Researcher: The surface this antibody Fv covers, on a bacterial universal stress protein, is a proline-containing loop, the helix that follows it and the neighbouring strands, with greasy side chains set among charged ones.

The target sequence is MVCYQDTDVAKATLKLSQKYAKEWHVAIDVVSTFKREEPLAIPEVKRMEDEFHVQIKEQFINSDIPYHAHLLVDIYSSGEQLVKFSEGKDYEFIFIGISKRSKVGKLLFGSTAQYIILNAPFPVITVNGLGR

The starting Fv is VH: QVQLQQSGAELVKPGASVKISCKASGVDFASYDMNWVKQRPGKGLEWIGQINPYNGKTNYNGKFKGKATLTADKSSSTAYMQLSSLSSEDSAVYFCARHYYIFSSGYEFYWGQGTSVTVSS VL: DIQMTQTTSSLSASLGDRVTISCRASQDVEGFVNWYQQKPDGTVKLLIYYADKLYSGVPSRFSGSGSGTDYSLTISNLEQEDIATYFCQQLLSLPYTFGGGTKLEIK

Modelled complex:
């Protein structure tokens, strides 16, 4: 499972996960989230989902790795949605991108990454912006 | 685990009003629209309207404007439908229904058990 | 308002048959059509969403198709438990109207 936000870190995370998926002969679930405060109309959610699917298809143009793209649209935080989605699944790994952030000389992970690391039911692999 | 529990059957006189409740459990009440559906005996389904429990906004089928009034109480996780100026054509089973789009992977749909309203003189 | 029309109100078929139920919208509904099954006891289940997507737990003998204004539900290999009334509903725009229903009976 790859936790995807539309950033360079997320693209690097997805690229790295494809290397592992090829070696392990597994598929990739690419999952992104949208936090909503109120109900959305079904056509609006479908349009958001279609846009995400197109975006992810572009990342797999020259790949033979099986994948599925999922956009989660719910009132919960991104971390909560991602952990809940992963429950009852059969993943080898959860991949998440992190950005180094320092406000007072400390490295800070985003709240989504922290939540997933602490609560996910599978091994978590973190990827920085360099794909290492 | 999502459950919609409706209030019991109602026997009412013509010209009266009735208020039906629909209590939601197992999912966040404010997160999804509550829909209401009418079914007369041996007839099809009619969409009455919906309420957004987050902000109280309603949308009605034009056939039911002035007949049905939808409200929601977030503190009790309960939606209500009031039917006014009852006539024999209002005798039906009324359902609350809730559905939410689970992205590309699914779609959830839940019905209440129905509330029978009988209008008799 | 968008009108949903099921021209066939009642349909009889034999076990094992393939049955197709039609639904027509008064305007393009862009595939935002659900199909429901209502059993004789009054219980309603979702079968198909977004015109052709099979709802979780629904047998694969059910399928949906169509686009624009014309939609259909197909039941292959008809079984006794498929005795029910079938409804389409559009979800493109308010009000979210239903079709009149098609009652399916086994000969």
């Amino acid at each position: 499972m790859v936790c995807y936000q539309d950033t360079d870190v997320a693209k690097a995370t997805l690229k790295l996960s494809q290397k592992y998926a090829k070696e392990w002969h597994v598929a990739i679930d690419v999952v992104s989230t949208f936090k909503r405060e109120e109900p959305l109309a079904i056509p609006e959610v479908k349009r958001m989902e279609d846009e995400f699917h197109v975006q992810i298809k572009e990342q797999f143009i020259n790949s033979d790795i099986p994948y599925h793209a999922h956009l989660l649209v719910d009132i919960y935080s991104s971390g909560e949605q991602l952990v809940k989605f992963s429950e009852g699944k059969d993943y080898e790994f959860i991949f998440i991108g992190i950005s180094k952030r320092s406000k007072v000389g400390k490295l800070l992970f985003g709240s989504t990454a922290q939540y997933i690391i602490l609560n996910a039911p599978f091994p978590v692999i973190t990827v920085n912006g360099l794909g290492r | 685990q999502v459950q919609l529990q409706q209030s019991g059957a109602e026997l009412v006189k013509p010209g009266a009003s009735v208020k039906i409740s629909c209590k939601a459990s197992g999912v966040d009440f404010a997160s999804y629209d509550m829909n209401w559906v009418k079914q007369r005996p041996g007839k099809g389904l009619e969409w009455i309207g919906q309420i957004n429990p987050y902000n109280g906004k309603t949308n009605y089928n034009g056939k039911f404007k002035g007949k049905a009034t939808l409200t929601a109480d977030k503190s009790s996780s309960t939606a209500y439908m009031q039917l006014s100026s009852l006539s024999s054509e209002d005798s039906a089973v009324y359902f609350c229904a809730r559905h939410y789009y689970i992205f590309s992977s699914g779609y959830e749909f839940y019905w209440g058990q129905g509330t029978s309203v009988t209008v008799s003189s | 308002d968008i009108q949903m029309t099921q021209t066939t109100s009642s349909l009889s078929a034999s076990l094992g048959d393939r049955v197709t139920i039609s639904c027509r919208a008064s305007q393009d509904v862009e595939g935002f059509v659900n199909w429901y099954q209502q059993k004789p006891d009054g219980t309603v289940k979702l079968l198909i969403y977004y015109a052709d997507k099979l709802y979780s737990g629904v047998p694969s003998r059910f399928s949906g198709s169509g686009s624009g204004t014309d939609y259909s539900l197909t039941i292959s290999n008809l079984e006794q438990e498929d005795i029910a009334t079938y409804f389409c509903q559009q979800l493109l725009s308010l009000p979210y109207t239903f079709g009149g229903g098609t009652k399916l009976e086994i000969k």

Modeller: Every structure and binding outcome here is a prediction from a modelled interface, not a measurement. H: and L: mark the binder's heavy and light chains, each numbered sequentially, and residues without a prefix are the target's. Each design is compared with the template, the best design so far.

Researcher: What happens to binding with H:I102N+L:L92D?

Modeller: It is predicted to stay put, so the template stands. H:I102 in CDR-H3 has no steady contact, and asparagine there only grazes D74. L:92 in CDR-L3 brushes P43 as either leucine or aspartate. H:Y101 loses its packing on V45, but the swapped residues are both marginal here, which may explain the indifference.

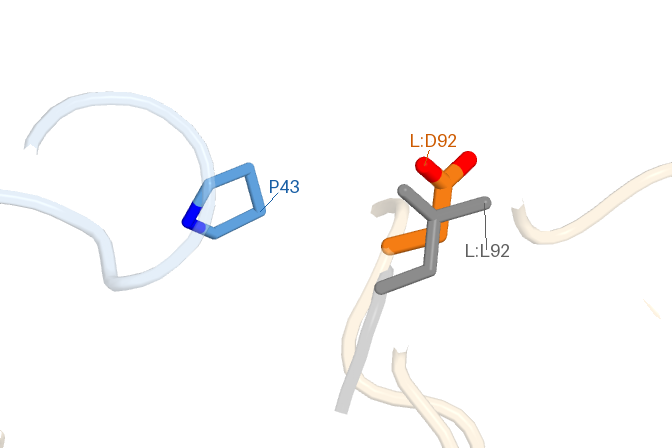
L:L92D beside target P43, with the old side chain gray, the new one orange and target residues blue. Dashes in these pictures mark polar contacts in a single prediction; the text goes by what most predictions agree on, which may be fewer bonds.

Researcher: Does H:S31Y+H:F103L+L:F32Q reduce affinity?

Modeller: Yes, predicted affinity falls sharply. In the template, H:S31 in CDR-H1 hydrogen-bonds to R36 through its backbone and rests on I75, H:F103 lies against L71 and L72, and L:F32 in CDR-L1 covers I42, P43 and K46. The variant has no reliable placement, so its contacts are unknown. Removing rings from greasy patches could hurt, as could crowding the serine's site.

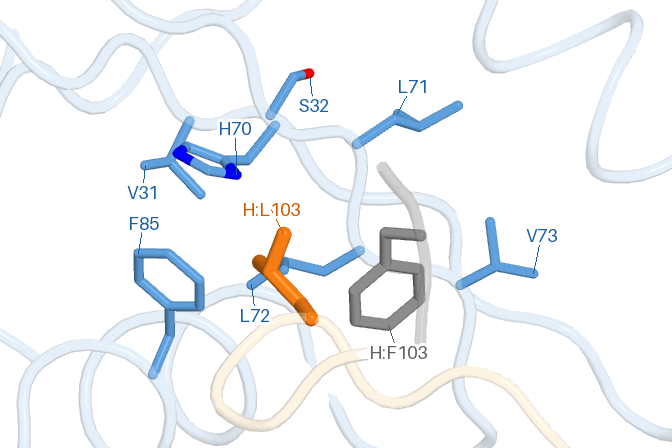
H:F103L overlaid on the template's pose, near target H70, L71, L72, V73 and F85.

Researcher: Does H:D33S+H:S104I+L:F32Y cost us anything?

Modeller: Yes, modelled binding is lost, and the pose becomes uncertain. H:D33 sits against P39 in the template, while H:S104 hydrogen-bonds to E49, H53, H70 and the backbone of A69. Isoleucine has no hydroxyl to offer that polar site, making it a suspect, but the shortened H:33 and the added hydroxyl at L:32 may matter too.

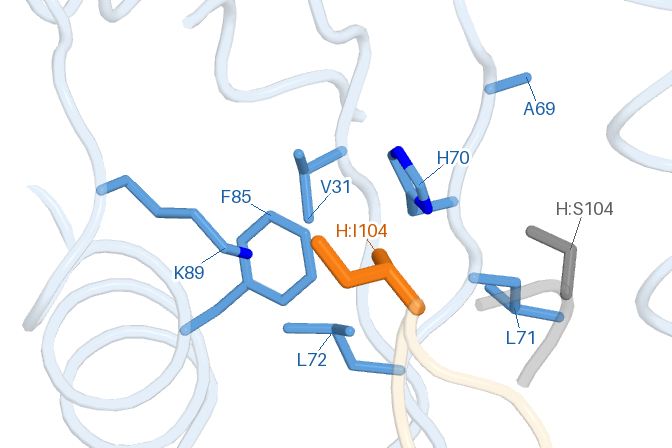
H:S104I overlaid on the template's pose, near target A69, H70, L71, L72 and F85.

Researcher: How does H:Y54R+H:Y101E+H:S104G look?

Modeller: Very poor; predicted binding deteriorates greatly, with no trustworthy pose. The swaps remove H:Y54 in CDR-H2, which lies on E37 and E38 and hydrogen-bonds to E37, along with H:Y101's ring against I42, V45 and K46, and H:S104's hydroxyl. With all of those gone together, the blame cannot be divided.

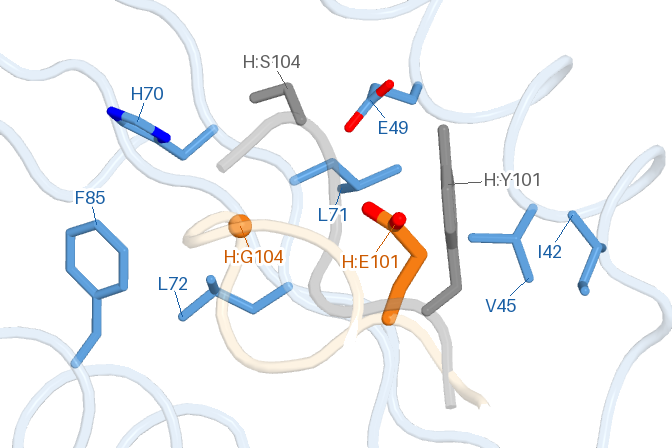
H:S104G and H:Y101E overlaid on the template's pose, near target I42, V45, E49, H70 and L71.

Researcher: What happens with H:Y101D alone?

Modeller: Binding likely goes down, and the model cannot settle on a placement. Aspartate would bring a negative charge to the greasy I42 and V45, with E49 nearby. That mismatch is a plausible cause, though this design cannot separate gaining the charge from losing the ring.

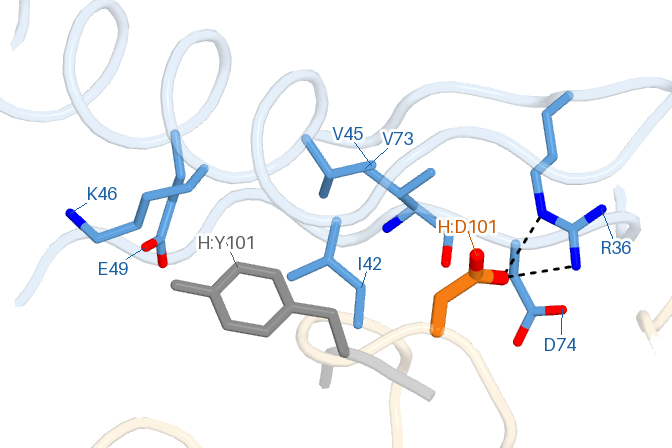
H:Y101D among target R36, I42, V45, K46, E49 and D74.

Researcher: Does H:D33Y+H:N52Y+L:L91Y reduce affinity?

Modeller: Yes, computed affinity decreases. In the template, H:D33 and H:N52 both meet P39, H:N52 hydrogen-bonds to E38, and L:L91 rests on I42. Tyrosines throughout may be too bulky for this protruding loop, but no dependable pose is available to check that.

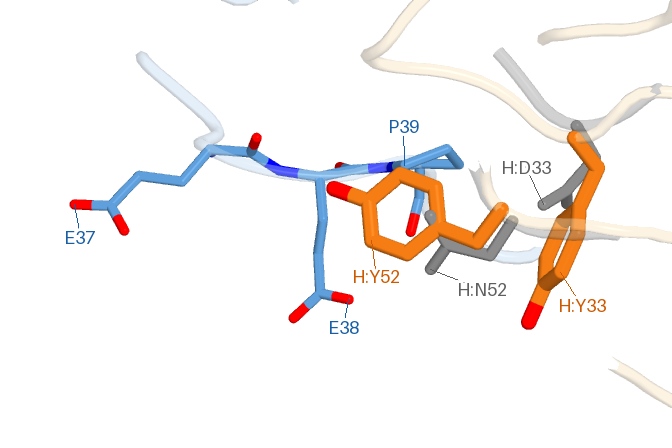
H:N52Y and H:D33Y overlaid on the template's pose, beside target E37, E38 and P39.

Researcher: Does H:Y101A+H:I102N cost us anything?

Modeller: No, it gains predicted binding and becomes the template. H:A101 keeps contact with I42, giving up V45 and K46, and H:N102 hydrogen-bonds to the backbone of V73. Next door, H:Y100 now lies on R36 and hydrogen-bonds to both R36 and the V73 backbone, although H:F103 leaves L72. Perhaps a small, uncharged H:101 lets the loop settle against the strand. H:I102N brought no gain alongside L:L92D, so its value may depend on the alanine, but neither swap is isolated.

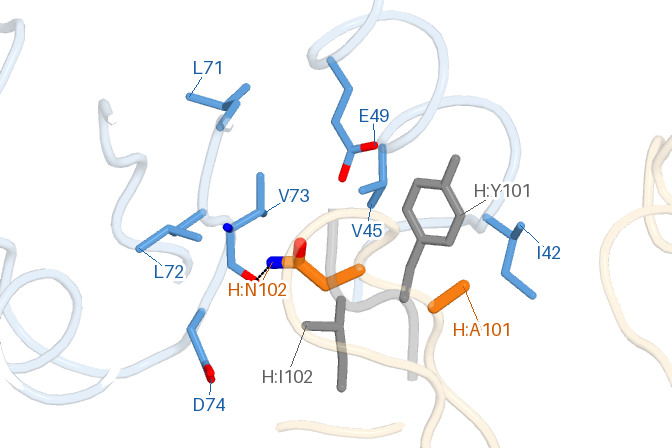
H:Y101A and H:I102N near target I42, V45, E49, L71, V73 and D74.

Researcher: How does H:A30M+H:A101W look?

Modeller: Poor; modelled binding deteriorates. H:A30 in CDR-H1 skims P39, and methionine finds no lasting partner. Tryptophan at H:101 still reaches only I42, while H:Y100 loses its bond to the V73 backbone. That fits the idea that bulk at H:101 keeps the loop off the strand, though methionine could contribute.

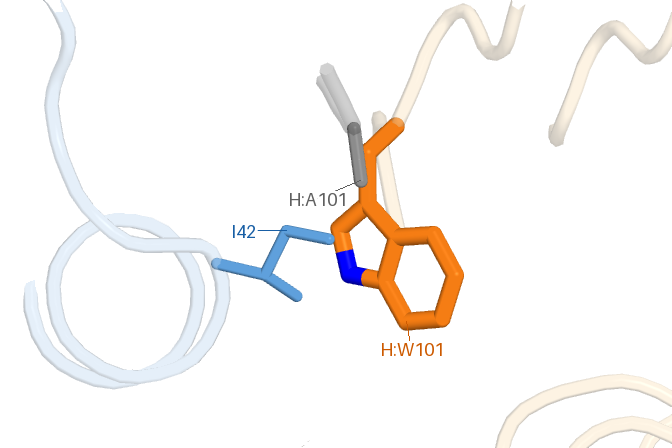
H:A101W beside target I42.

Researcher: What happens to binding with H:S105V?

Modeller: It likely goes up, and the valine joins the template. The serine in CDR-H3 has no steady contact, and valine only brushes L72. The clearer changes are in its neighbours: H:N102 gains hydrogen bonds to E49 and the L71 backbone, and H:S104 bonds to H70. The gain belongs to this swap, possibly because a branched, nonpolar side chain steadies the loop beside a greasy patch.

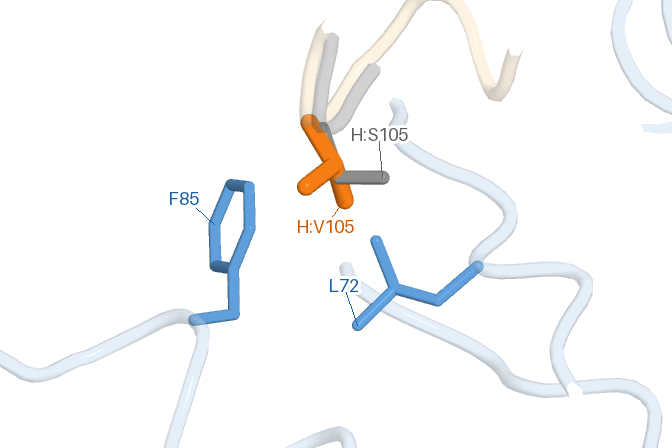
H:S105V near target L72 and F85.

Researcher: Does H:V105Y+H:Y107W+L:Y50F reduce affinity?

Modeller: Yes, predicted affinity drops steeply. Tyrosine at H:105 finds no stable contact. H:W107 spreads from I42 onto V45, K46 and E49, hydrogen-bonding to E49, and L:F50 in CDR-L2 adds I42 to its K46 contact. However, H:Y100 loses R36 and H:S31 loses a bond to the E37 backbone. Extra contact on the helix may come at the expense of the fit along the loop.

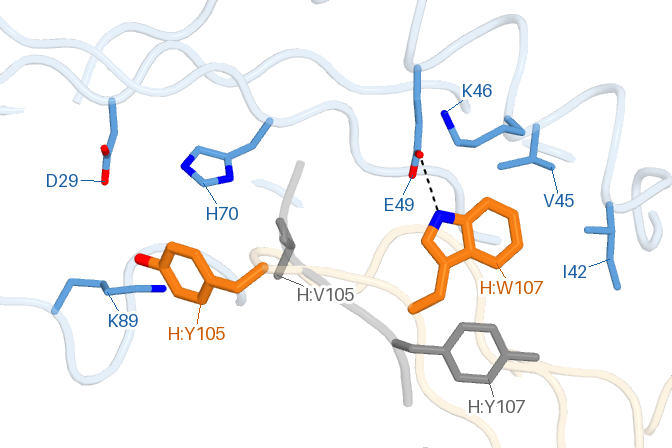
H:Y107W and H:V105Y near target I42, V45, K46, E49 and H70, with the template overlaid on the new pose.

Researcher: Does H:H99L cost us anything?

Modeller: Yes, some binding is predicted to be lost. Histidine and leucine both just graze I42. L:L91 gains packing on I42, but H:Y100 lets go of R36 and the V73 backbone. I infer that the histidine, at the base of CDR-H3, helps position its neighbour.

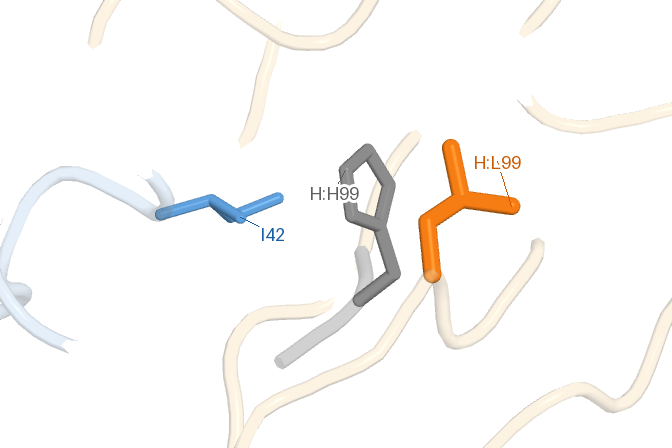
H:H99L beside target I42.

Researcher: How does H:Y32S+H:Y54F look?

Modeller: Poor; computed binding weakens. H:Y32 in CDR-H1 lightly touches R36, P39, D74 and I75, whereas serine reaches only R36. H:F54 moves from E37 and E38 to I75. H:D28 picks up Y76 and H:N55 bonds to the E37 backbone, but H:S31 loses its bond to that backbone and H:Y100 loses R36. The H:32 ring may support its neighbours, though the missing H:54 hydroxyl could also matter.

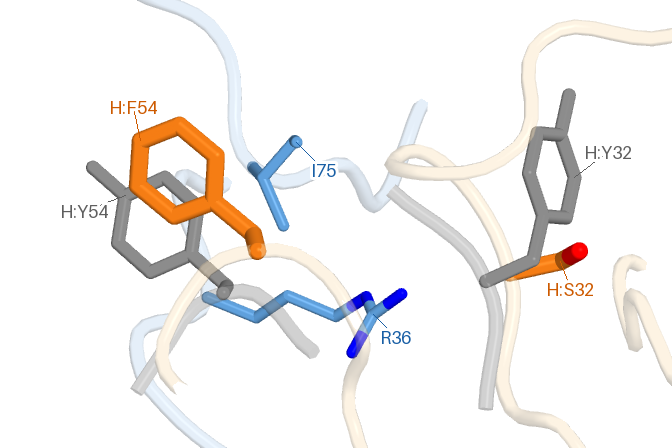
H:Y54F and H:Y32S near target R36 and I75, with the template overlaid on the new pose.

Researcher: What happens to binding with H:N52L+L:L91G+L:Y96W?

Modeller: It likely goes up, making this the template. H:N52 rests on P39 alone, while leucine fits among R36, E38, P39 and I75. In CDR-L3, L:W96 packs against I42 where tyrosine merely skimmed A41, and L:91 still only brushes I42 and P43. The pose shifts: H:D28 gains Y76, H:S31 settles on I75 but loses the E37 backbone, and H:Y54 leaves E37 and E38. Better nonpolar coverage probably helps, with glycine perhaps making room for tryptophan, but the credit belongs to the set.

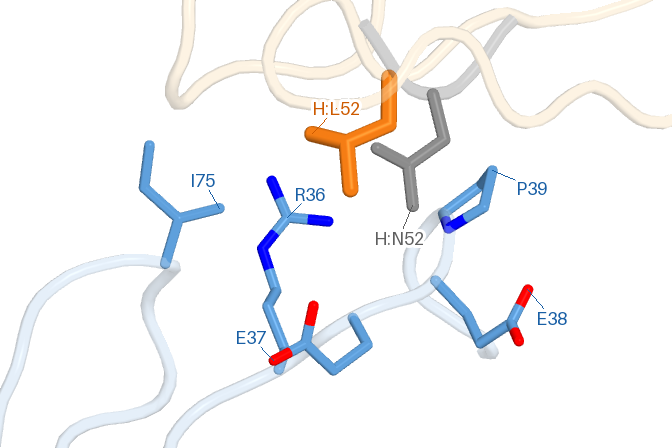
H:N52L among target R36, E37, E38, P39 and I75, with the previous template overlaid on the new pose.

Researcher: Does H:S31T+H:L52T+H:S104K reduce affinity?

Modeller: Yes, predicted affinity falls a long way, and no reliable pose emerges. Threonine adds a branch at H:31, beside R36 and I75, and offers less greasy surface than H:L52. Lysine might seem to suit E49, but it is much longer than the serine bonded to E49 and H70. Any of these could be responsible.

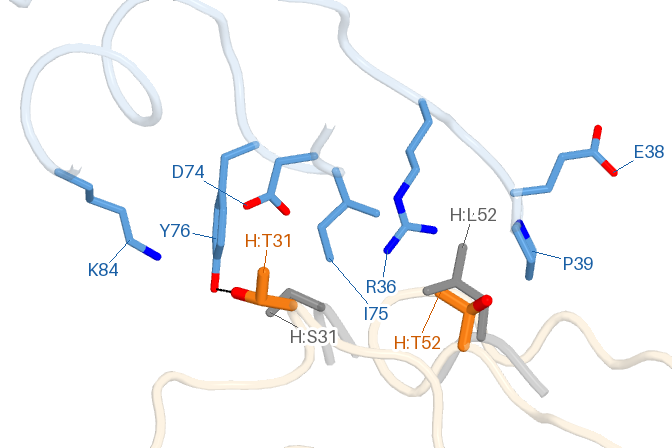
H:S31T and H:L52T near target R36, E38, P39, I75 and Y76.

Researcher: Which design comes out best overall?

Modeller: The one carrying H:N52L+H:Y101A+H:I102N+H:S105V+L:L91G+L:Y96W. It is predicted to bind far better than the start, with a confidently modelled interface.

Its sequence is VH: QVQLQQSGAELVKPGASVKISCKASGVDFASYDMNWVKQRPGKGLEWIGQILPYNGKTNYNGKFKGKATLTADKSSSTAYMQLSSLSSEDSAVYFCARHYANFSVGYEFYWGQGTSVTVSS VL: DIQMTQTTSSLSASLGDRVTISCRASQDVEGFVNWYQQKPDGTVKLLIYYADKLYSGVPSRFSGSGSGTDYSLTISNLEQEDIATYFCQQGLSLPWTFGGGTKLEIK

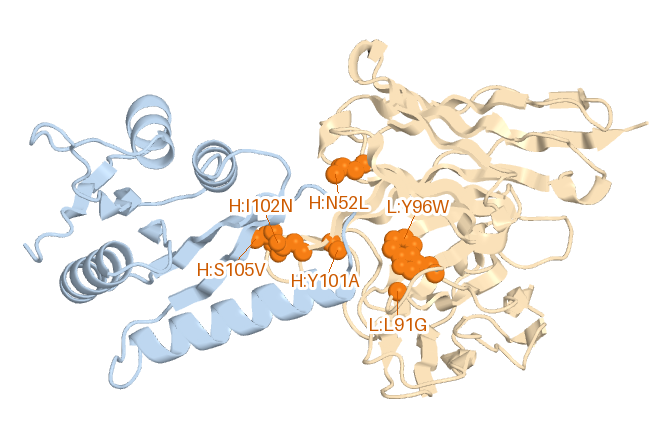
The final complex, with the target pale blue, the binder pale orange and side chains that differ from the start as orange spheres.

Researcher: So what does this target want from a binder?

Modeller: The predictions favor nonpolar cover over the loop and helix. H:L52 sits on P39 and I75, while H:F103, L:F32 and L:W96 gather around I42. H:F103 has moved here from its starting place on the strand.

Along the strand, they favor precise hydrogen bonding: H:Y100 to the V73 backbone, H:N102 to the L71 backbone, and a small H:S104 to E49 and H70. H:V105 ends up against H70 and F85, and H:H99 and a small, uncharged H:101 seem to support that arrangement. H:S31 holds R36 through its backbone, and complementary charges pair H:D33 with R36, H:D28 with K84 and H:K57 with E38.

They argue against aspartate at H:101 and leucine at H:99. Less certainly, because those swaps come in groups, they disfavor replacing H:S104, shrinking H:Y32, or putting large rings at H:101 or H:105. Added bulk looks useful only where the rest of the interface still fits.